Researcher: The surface this nanobody covers on the bacterial heme-degrading monooxygenase HmoA is a patch of helices and neighbouring loops.

The target sequence is MVLEVADLRAADGGGEAFESTIRHGLDAVLSTSRGFVGYQLRRSVESPDRYLLMIEWASVEDHTVGFRESAAYEQWSAIVRPVFRGAPNVEHFALRASSTSER

The starting nanobody is QVQLQESGGGLVQPGGSLRLSCAASGFTFSDYDMYWVRQAPEKGLEWVSTIRNKGGKTYYKDSVKGRFTVSRDNAKNTLYLQMNSLKPEDAAQYYCAAFGKRGGEEHAYRGQGTQVTVSS

A model of the two together, with the target as the first chain:
């Protein structure tokens, strides 16, 4: 499992319109991609036009080879690109430790 | 210099139709994906429709699907949006946008917009 973290900037300063476009792209396109596990979209408290899109993939190859070179990536880009300010910064992270405190 | 010039906006009644145009210059139009986005007062920038350069495939926001038709004429460097069955919620400033890659780098452009008003 690997976490993709995309650092996004909303062209309109952020809010429902930006978030709705991102969800549309994620739900209609990314959720059917090979190796897709799930996502979280988080808005920066300090910088309301900044978002982190965190996508969990079964492997790095599912994201870097399977998705990035796919028609699904082109469809995602075709939907979301016009609402970004600049290009997203994308990095990948491996899980090294975790803790969940639920009772 | 890259220019995108929208036109064709105006005032229409609910249920009416408008055809928007976007004249493009300063880049190789056929190499770019083309978009319509819109912004209503006190609303954010909302994606409406896309037409790909490759294969001409089209995509629509769910609320406009079946009512709006995006098309392009690469010989005239022009993008179109046929809007039918217009609703008050479609009233907005409509922008033409372009996205493409050149030399491995992404390039994005957006026009000044044209106003669509739907009387209620």
């Amino acid at each position: 499992m690997v976490l993709e973290v995309a650092d996004l900037r909303a062209a309109d300063g952020g809010g429902e319109a930006f978030e709705s476009t991102i969800r549309h792209g994620l739900d209609a396109v990314l959720s059917t991609s090979r190796g897709f596990v799930g996502y979280q979209l988080r808005r920066s408290v300090e910088s309301p036009d900044r978002y982190l899109l965190m996508i969990e993939w079964a492997s790095v190859e599912d994201h870097t080879v399977g998705f990035r070179e796919s028609a699904a990536y082109e469809q995602w880009s075709a939907i979301v690109r016009p609402v970004f300010r600049g290009a997203p910064n994308v990095e990948h992270f491996a899980l090294r430790a975790s803790s969940t405190s639920e009772r | 210099q890259v220019q995108l010039q929208e036109s064709g906006g105006g005032l229409v009644q609910p249920g009416g139709s408008l055809r928007l145009s976007c004249a493009a210059s300063g880049f190789t139009f056929s190499d770019y994906d083309m978009y319509w986005v819109r912004q209503a007062p006190e609303k954010g920038l909302e994606w409406v429709s896309t037409i790909r350069n490759k294969g001409g495939k089209t995509y629509y926001k769910d609320s406009v699907k079946g009512r709006f038709t995006v098309s392009r004429d690469n010989a005239k460097n022009t993008l179109y949006l046929q809007m039918n069955s217009l609703k008050p919620e479609d009233a907005a400033q409509y922008y033409c946008a372009a996205f493409g890659k050149r030399g491995g780098e992404e390039h994005a452009y957006r026009g000044q917009g044209t106003q669509v008003t739907v009387s209620s």

How do they meet, numbering each chain sequentially rather than by an antibody scheme?

Modeller: Every structure and outcome here is a prediction, with no binding measurements involved. Binder Y35, V37, W47, T50 and Y59 cover the target helix around A78 and P82, and binder L45 meets target D12. Binder R52 and E106 form salt bridges with target E74 and R81 respectively, and binder F99 leans on that arginine. Each design edits the best nanobody so far, the template.

Researcher: What about T to K at position 58 in CDR2 and K to Y at position 101 in CDR3? Neither old residue steadily touches the target.

Modeller: Predicted binding is weaker. Neither replacement makes a lasting contact, so the contacts leave this unexplained.

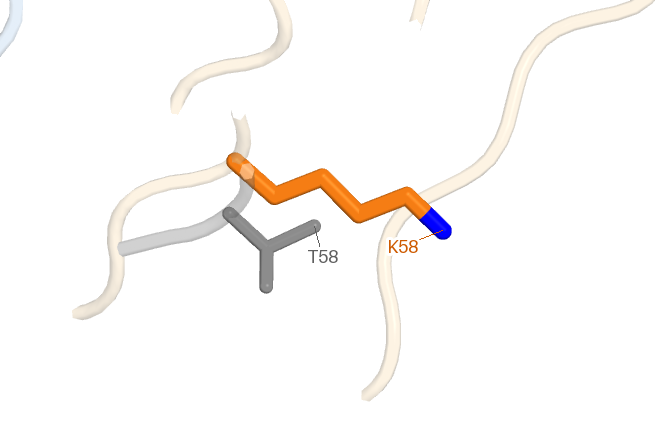
T to K at position 58, old side chain gray and new orange; target residues, otherwise blue, are too distant to appear. The close-ups each come from a single predicted structure, whose polar contacts are dashed; only those that persist from model to model count as bonds in the text.

Researcher: And Y to N at position 35 in CDR1, with F to Y at position 99 in CDR3? The tyrosine rests on target A78 and P82, the phenylalanine on target R81.

Modeller: The modelled interaction gets much weaker, and no reliable complex emerges. Losing a ring against nonpolar residues may hurt, as may the added hydroxyl at 99.

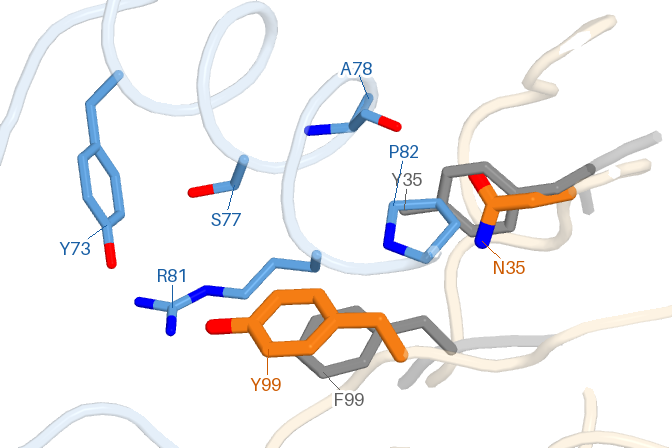
Y to N at position 35 and F to Y at position 99, near target A78, R81 and P82.

Researcher: Take N to W at position 53 in CDR2 and G to V at position 100 in CDR3, both without steady target contacts.

Modeller: This design is superior by the score and becomes the template. Neither new residue engages the target, but binder Y35, W47 and F99 gain contacts with target R81, P82 and F84 respectively. The bulkier residues may reshape the loops.

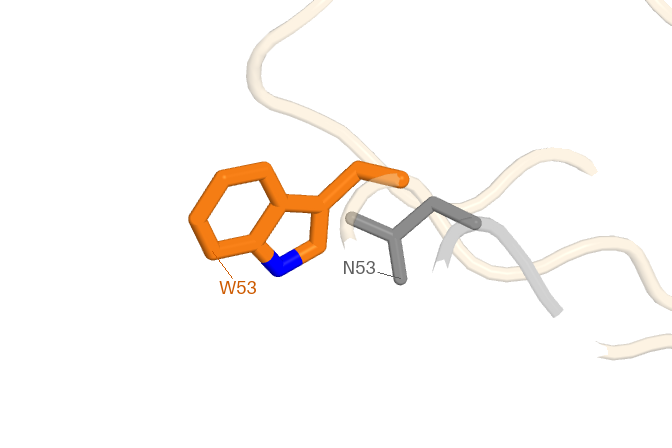
N to W at position 53, with no target residue nearby.

Researcher: What of R to T at position 52 in CDR2 and A to Y at position 108 in CDR3? The arginine pairs with target E74; the alanine grazes target F84 and R85.

Modeller: Predicted binding is far weaker. Binder T52 only brushes target E74, which now pairs with binder K57. Binder Y108 hydrogen-bonds to the backbone of target P82, but binder Y35 loses target R81, and binder F99 loses target F84 and G86. The new ring may crowd its neighbours.

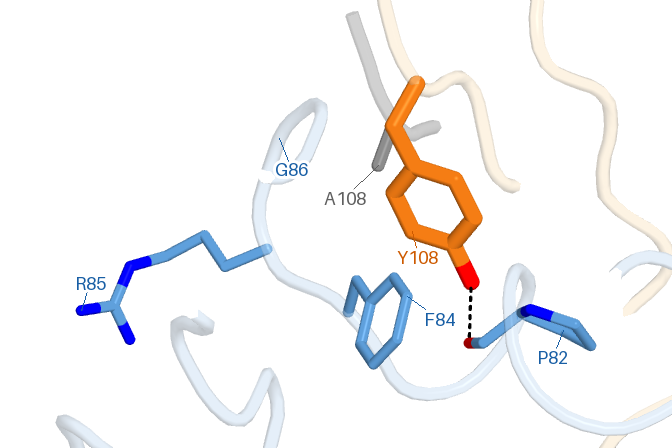
A to Y at position 108, beside target P82, F84, R85 and G86.

Researcher: Consider Y to Q at position 35 and K to H at position 57 in CDR2. The tyrosine covers target A78, R81 and P82; the lysine skims target E74.

Modeller: The result is far inferior by the score. Binder Q35 keeps only target P82, and the histidine holds nothing. Glutamine probably cannot replace the ring's broad face.

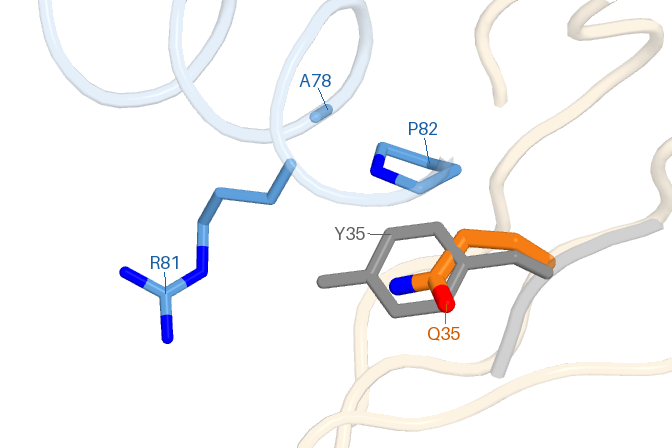
Y to Q at position 35, with target A78, R81 and P82.

Researcher: How about W to K at position 53 and G to D at position 103 in CDR3? Neither has a steady target partner.

Modeller: The modelled interaction gets much weaker. Both positions stay out of contact, yet binder R52 loses its salt bridge and binder F99 trades target F84 and G86 for P82. This suggests a shift in the loops.

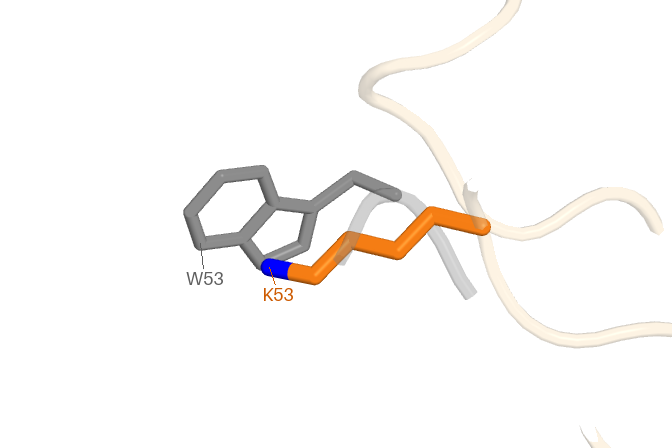
W to K at position 53, with no target residue in range.

Researcher: And Y to A at position 59 in CDR2, with E to R at position 106 in CDR3? The tyrosine lies against target E74, Q75 and A78; the glutamate pairs with target R81.

Modeller: Predicted binding is much weaker, with no dependable placement. Alanine removes the ring, and arginine probably repels target R81.

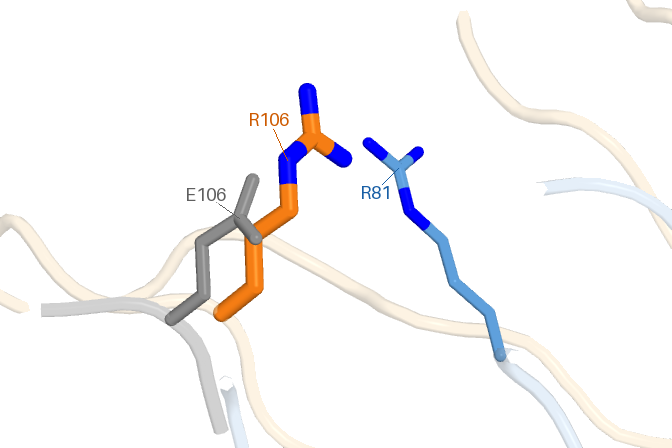
E to R at position 106, beside target R81.

Researcher: What about Y to F at position 35 and E to D at position 106? The first touches target A78, R81 and P82; the second bridges to target R81.

Modeller: That is inferior by the score. Binder F35 keeps those contacts, but binder D106 hardly reaches target R81, and binder V37 loses target P82. Aspartate may be too short for the salt bridge, though the missing hydroxyl could also matter.

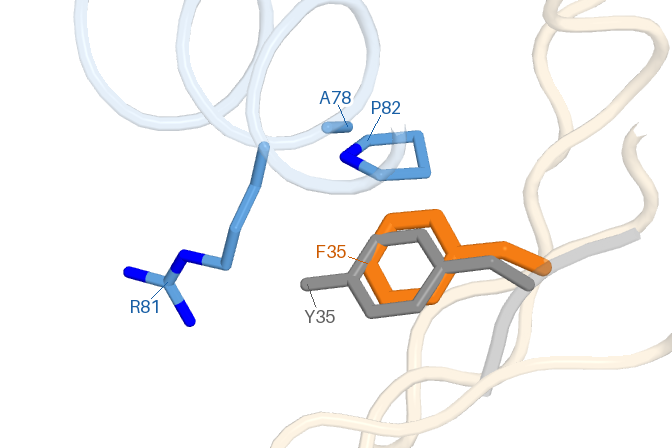
Y to F at position 35, against target A78, R81 and P82.

Researcher: Take Y to W at position 35, over that same patch, and F to Y at position 99, which touches target R81, F84 and G86.

Modeller: The modelled interaction gets far weaker. Binder W35 hydrogen-bonds to the target backbone at A78, and binder Y99 at R81 and F84. However, packing on target F84 and G86 disappears, and binder W47 loses target P82. The new bonds apparently do not repay a poorer fit.

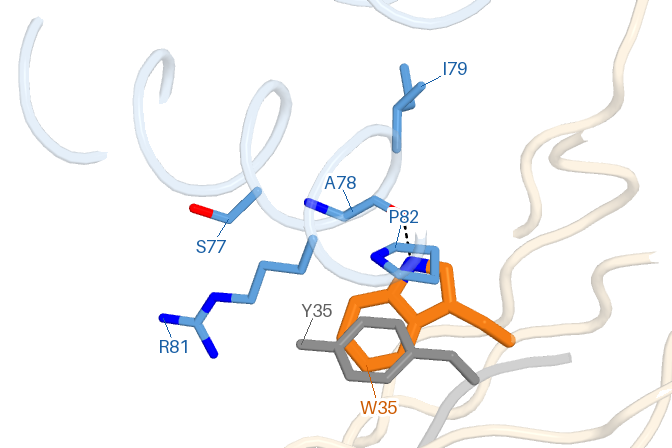
Y to W at position 35, near target A78, R81 and P82.

Researcher: Suppose F to Y at position 99 comes instead with Y to T at position 59, whose ring covers target E74, Q75 and A78?

Modeller: Predicted binding is far weaker, and the arrangement is uncertain. Threonine may be too small to span that helix face, but the edits cannot be separated.

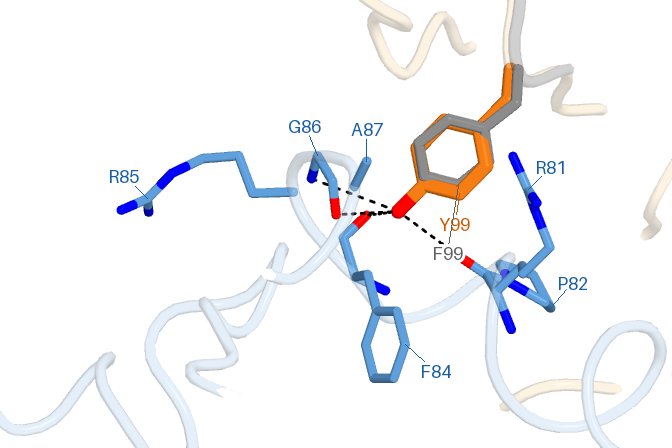
F to Y at position 99, near target R81, F84 and G86.

Researcher: What of F to V at position 29 in CDR1 and R to A at position 52? The phenylalanine has no steady target contact; the arginine bridges to target E74.

Modeller: Predicted binding is stronger, and both edits enter the template. Neither new residue holds the target, and binder Y35 loses target R81, so contacts do not explain the gain. The salt bridge from 52 appears dispensable.

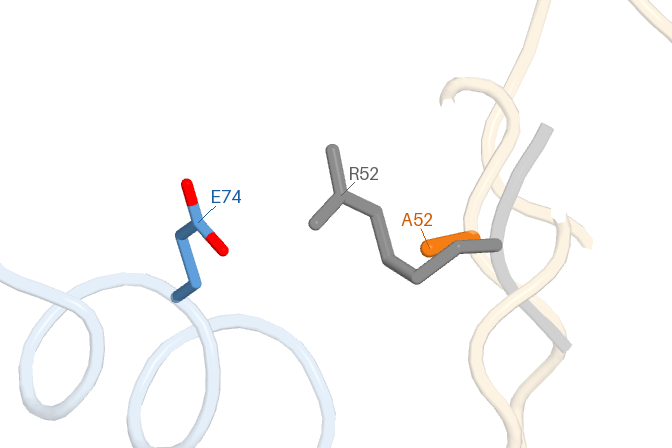
R to A at position 52, with target E74.

Researcher: And Y to H at position 59, with F to Y at position 99? The former touches target Q75 and A78, the latter target R81, F84 and G86.

Modeller: The modelled interaction gets weaker. Binder H59 meets target E74 and A78. Binder Y99 hydrogen-bonds to the target backbone at R81 and F84, while binder R110 loses its bonds to target P82 and F84. The hydroxyl may compete for that backbone.

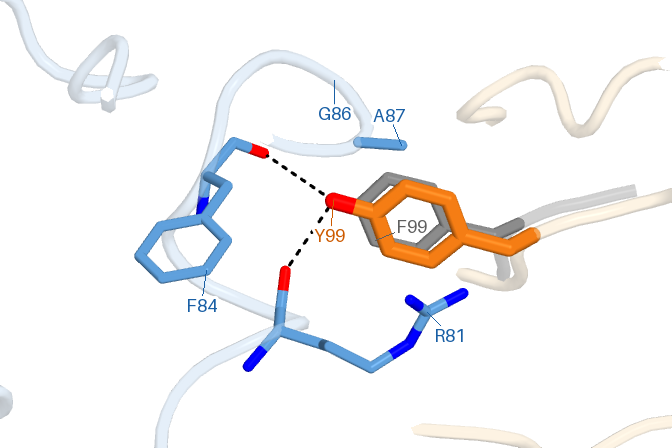
F to Y at position 99, among target R81, F84, G86 and A87.

Researcher: Consider K to Y at position 101, which lacks a steady partner, and A to Y at position 108, which grazes target R85.

Modeller: This is far inferior by the score, with no trustworthy complex. Each tyrosine also appears in an earlier losing design, suggesting that CDR3 accommodates these rings poorly.

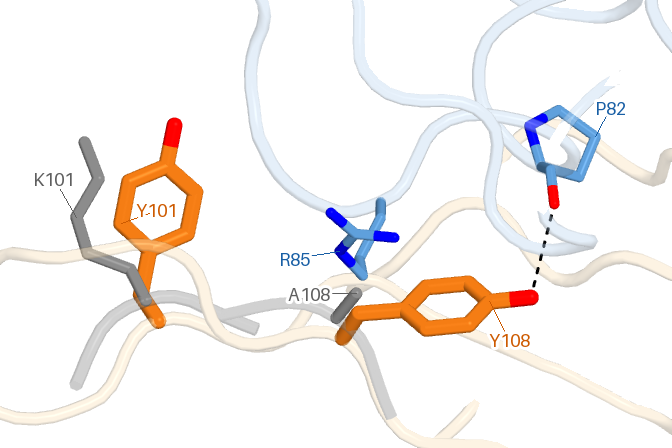
A to Y at position 108 and K to Y at position 101, with target P82 and R85.

Researcher: How about Y to D at position 59 and E to M at position 106? The ring rests on target Q75 and A78; the glutamate pairs with target R81.

Modeller: Predicted binding is much weaker, and the binder's position is unresolved. Methionine cannot form the salt bridge, and aspartate may repel target E74.

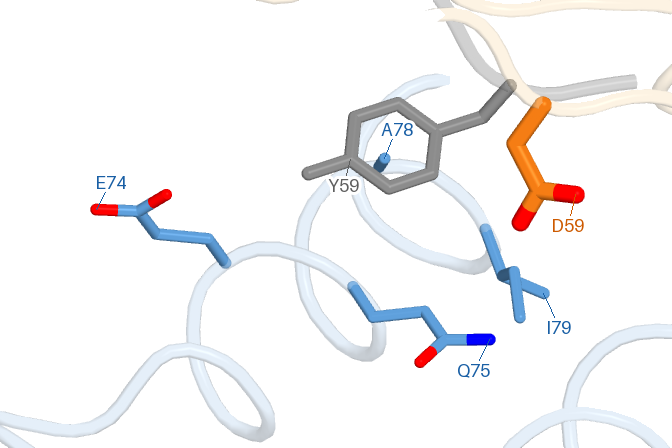
Y to D at position 59, near target E74, Q75, A78 and I79.

Researcher: Take Y to I at position 35 and T to I at position 50 in CDR2. The tyrosine touches target P82; the threonine hydrogen-bonds to the backbone of target A78.

Modeller: The modelled interaction gets far weaker, leaving no credible arrangement. Isoleucine offers neither a flat ring nor a hydroxyl, so nonpolar bulk alone seems insufficient.

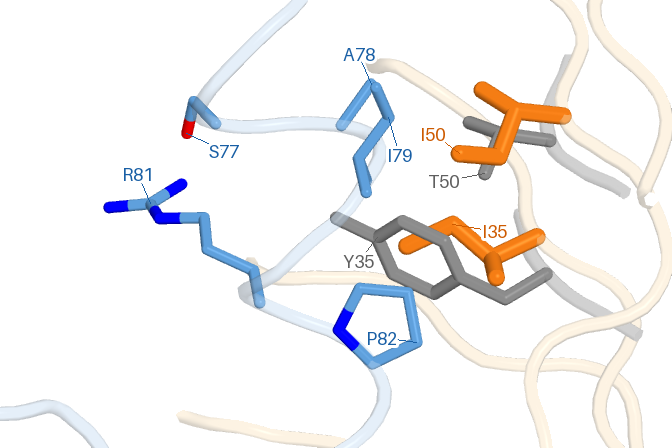
Y to I at position 35 and T to I at position 50, near target A78 and P82.

Researcher: And Y to T at position 59, over target Q75 and A78, with E to R at position 106, the partner of target R81?

Modeller: By the score it is greatly inferior, and its contacts cannot be assigned reliably. Lost ring packing and facing positive charges are both plausible causes.

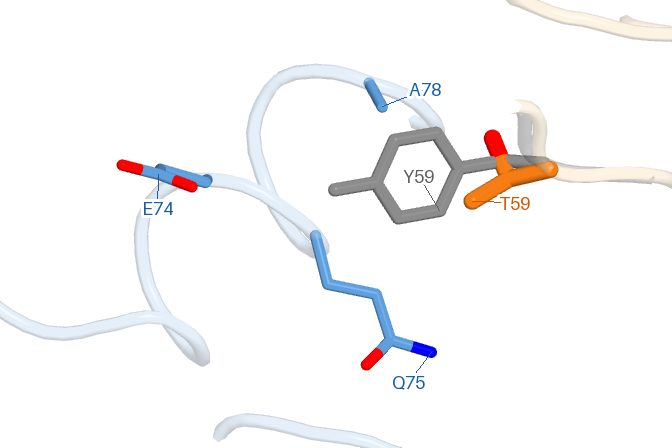
Y to T at position 59, laid onto the template's pose beside target E74, Q75 and A78.

Researcher: What about Y to V at position 59 and F to M at position 99? One ring covers target Q75 and A78, the other target R81, F84 and G86.

Modeller: Predicted binding is far weaker, without a settled complex. Both replacements are hydrophobic, so ring shape probably matters at one or both sites.

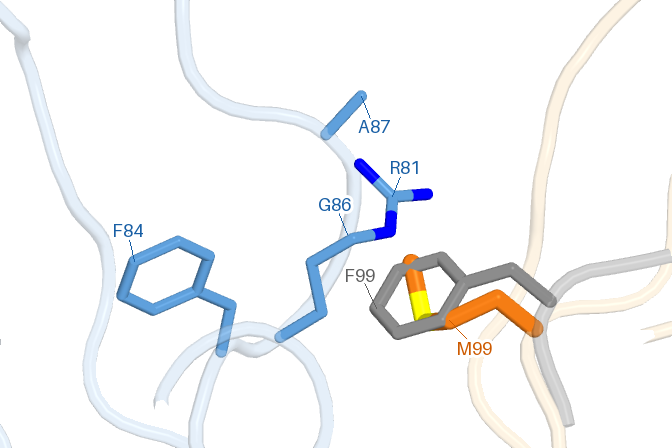
F to M at position 99, with target R81, F84, G86 and A87.

Researcher: Consider G to Y at position 55 and K to T at position 57, both in CDR2 without steady target contacts.

Modeller: The modelled interaction gets stronger, making this the template. Binder Y55 holds nothing and binder T57 only brushes target E74. However, binder A52 and Y59 now rest against that glutamate, the tyrosine also hydrogen-bonding to it, while binder R110 loses its bonds to the target backbone. Either edit may help seat CDR2.

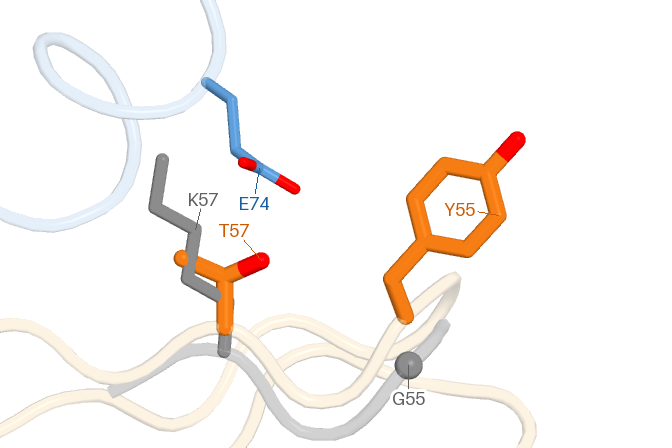
K to T at position 57 and G to Y at position 55, with target E74.

Researcher: And T to V at position 50, with F to Y at position 99? The threonine bonds to target A78; the phenylalanine touches target R81, F84 and G86.

Modeller: Predicted binding is much weaker, with no convincing placement. Valine mimics threonine's shape without its hydroxyl, so the lost hydrogen bond may matter, although every design with binder Y99 fares worse.

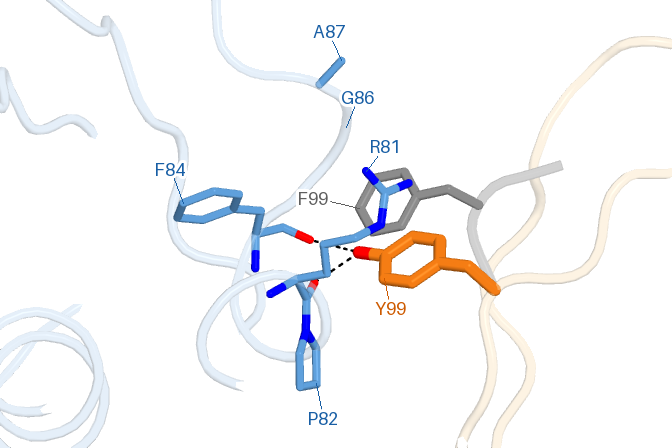
F to Y at position 99, beside target R81, P82, F84, G86 and A87.

Researcher: Which design is best overall?

Modeller: It carries F to V at position 29, R to A at position 52, N to W at position 53, G to Y at position 55, K to T at position 57 and G to V at position 100. Its predicted binding is far stronger than the starting nanobody's, with a confidently modelled interface.

Its sequence is QVQLQESGGGLVQPGGSLRLSCAASGFTVSDYDMYWVRQAPEKGLEWVSTIAWKYGTTYYKDSVKGRFTVSRDNAKNTLYLQMNSLKPEDAAQYYCAAFVKRGGEEHAYRGQGTQVTVSS

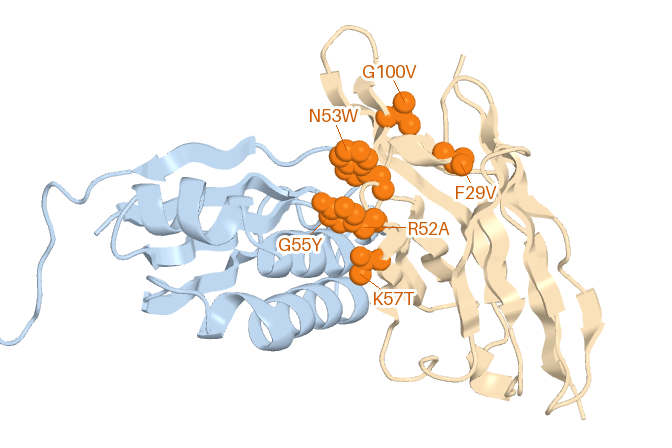
The final complex, target pale blue and binder pale orange, with changed side chains as orange spheres.

Researcher: What does this target want from a binder?

Modeller: The predictions favor aromatic packing: binder Y35 on target P82, binder W47 on target A78, I79 and P82, binder Y59 on target E74, Q75 and A78, and binder F99 on target R81, F84 and G86. They also favor a small hydroxyl-bearing residue, binder T50, at the backbone of target A78, and a long acid, binder E106, opposite target R81. Binder V37 and L45 add framework contacts but, like W47, go untested.

Because edits come in pairs, individual roles remain inferences. The predicted gains come from loop edits around this core. The predictions favor avoiding smaller or larger replacements for the rings at 35, 59 and 99, tyrosine at 101 or 108, a nonpolar residue at 50, and a shortened, neutral or positive side chain at 106.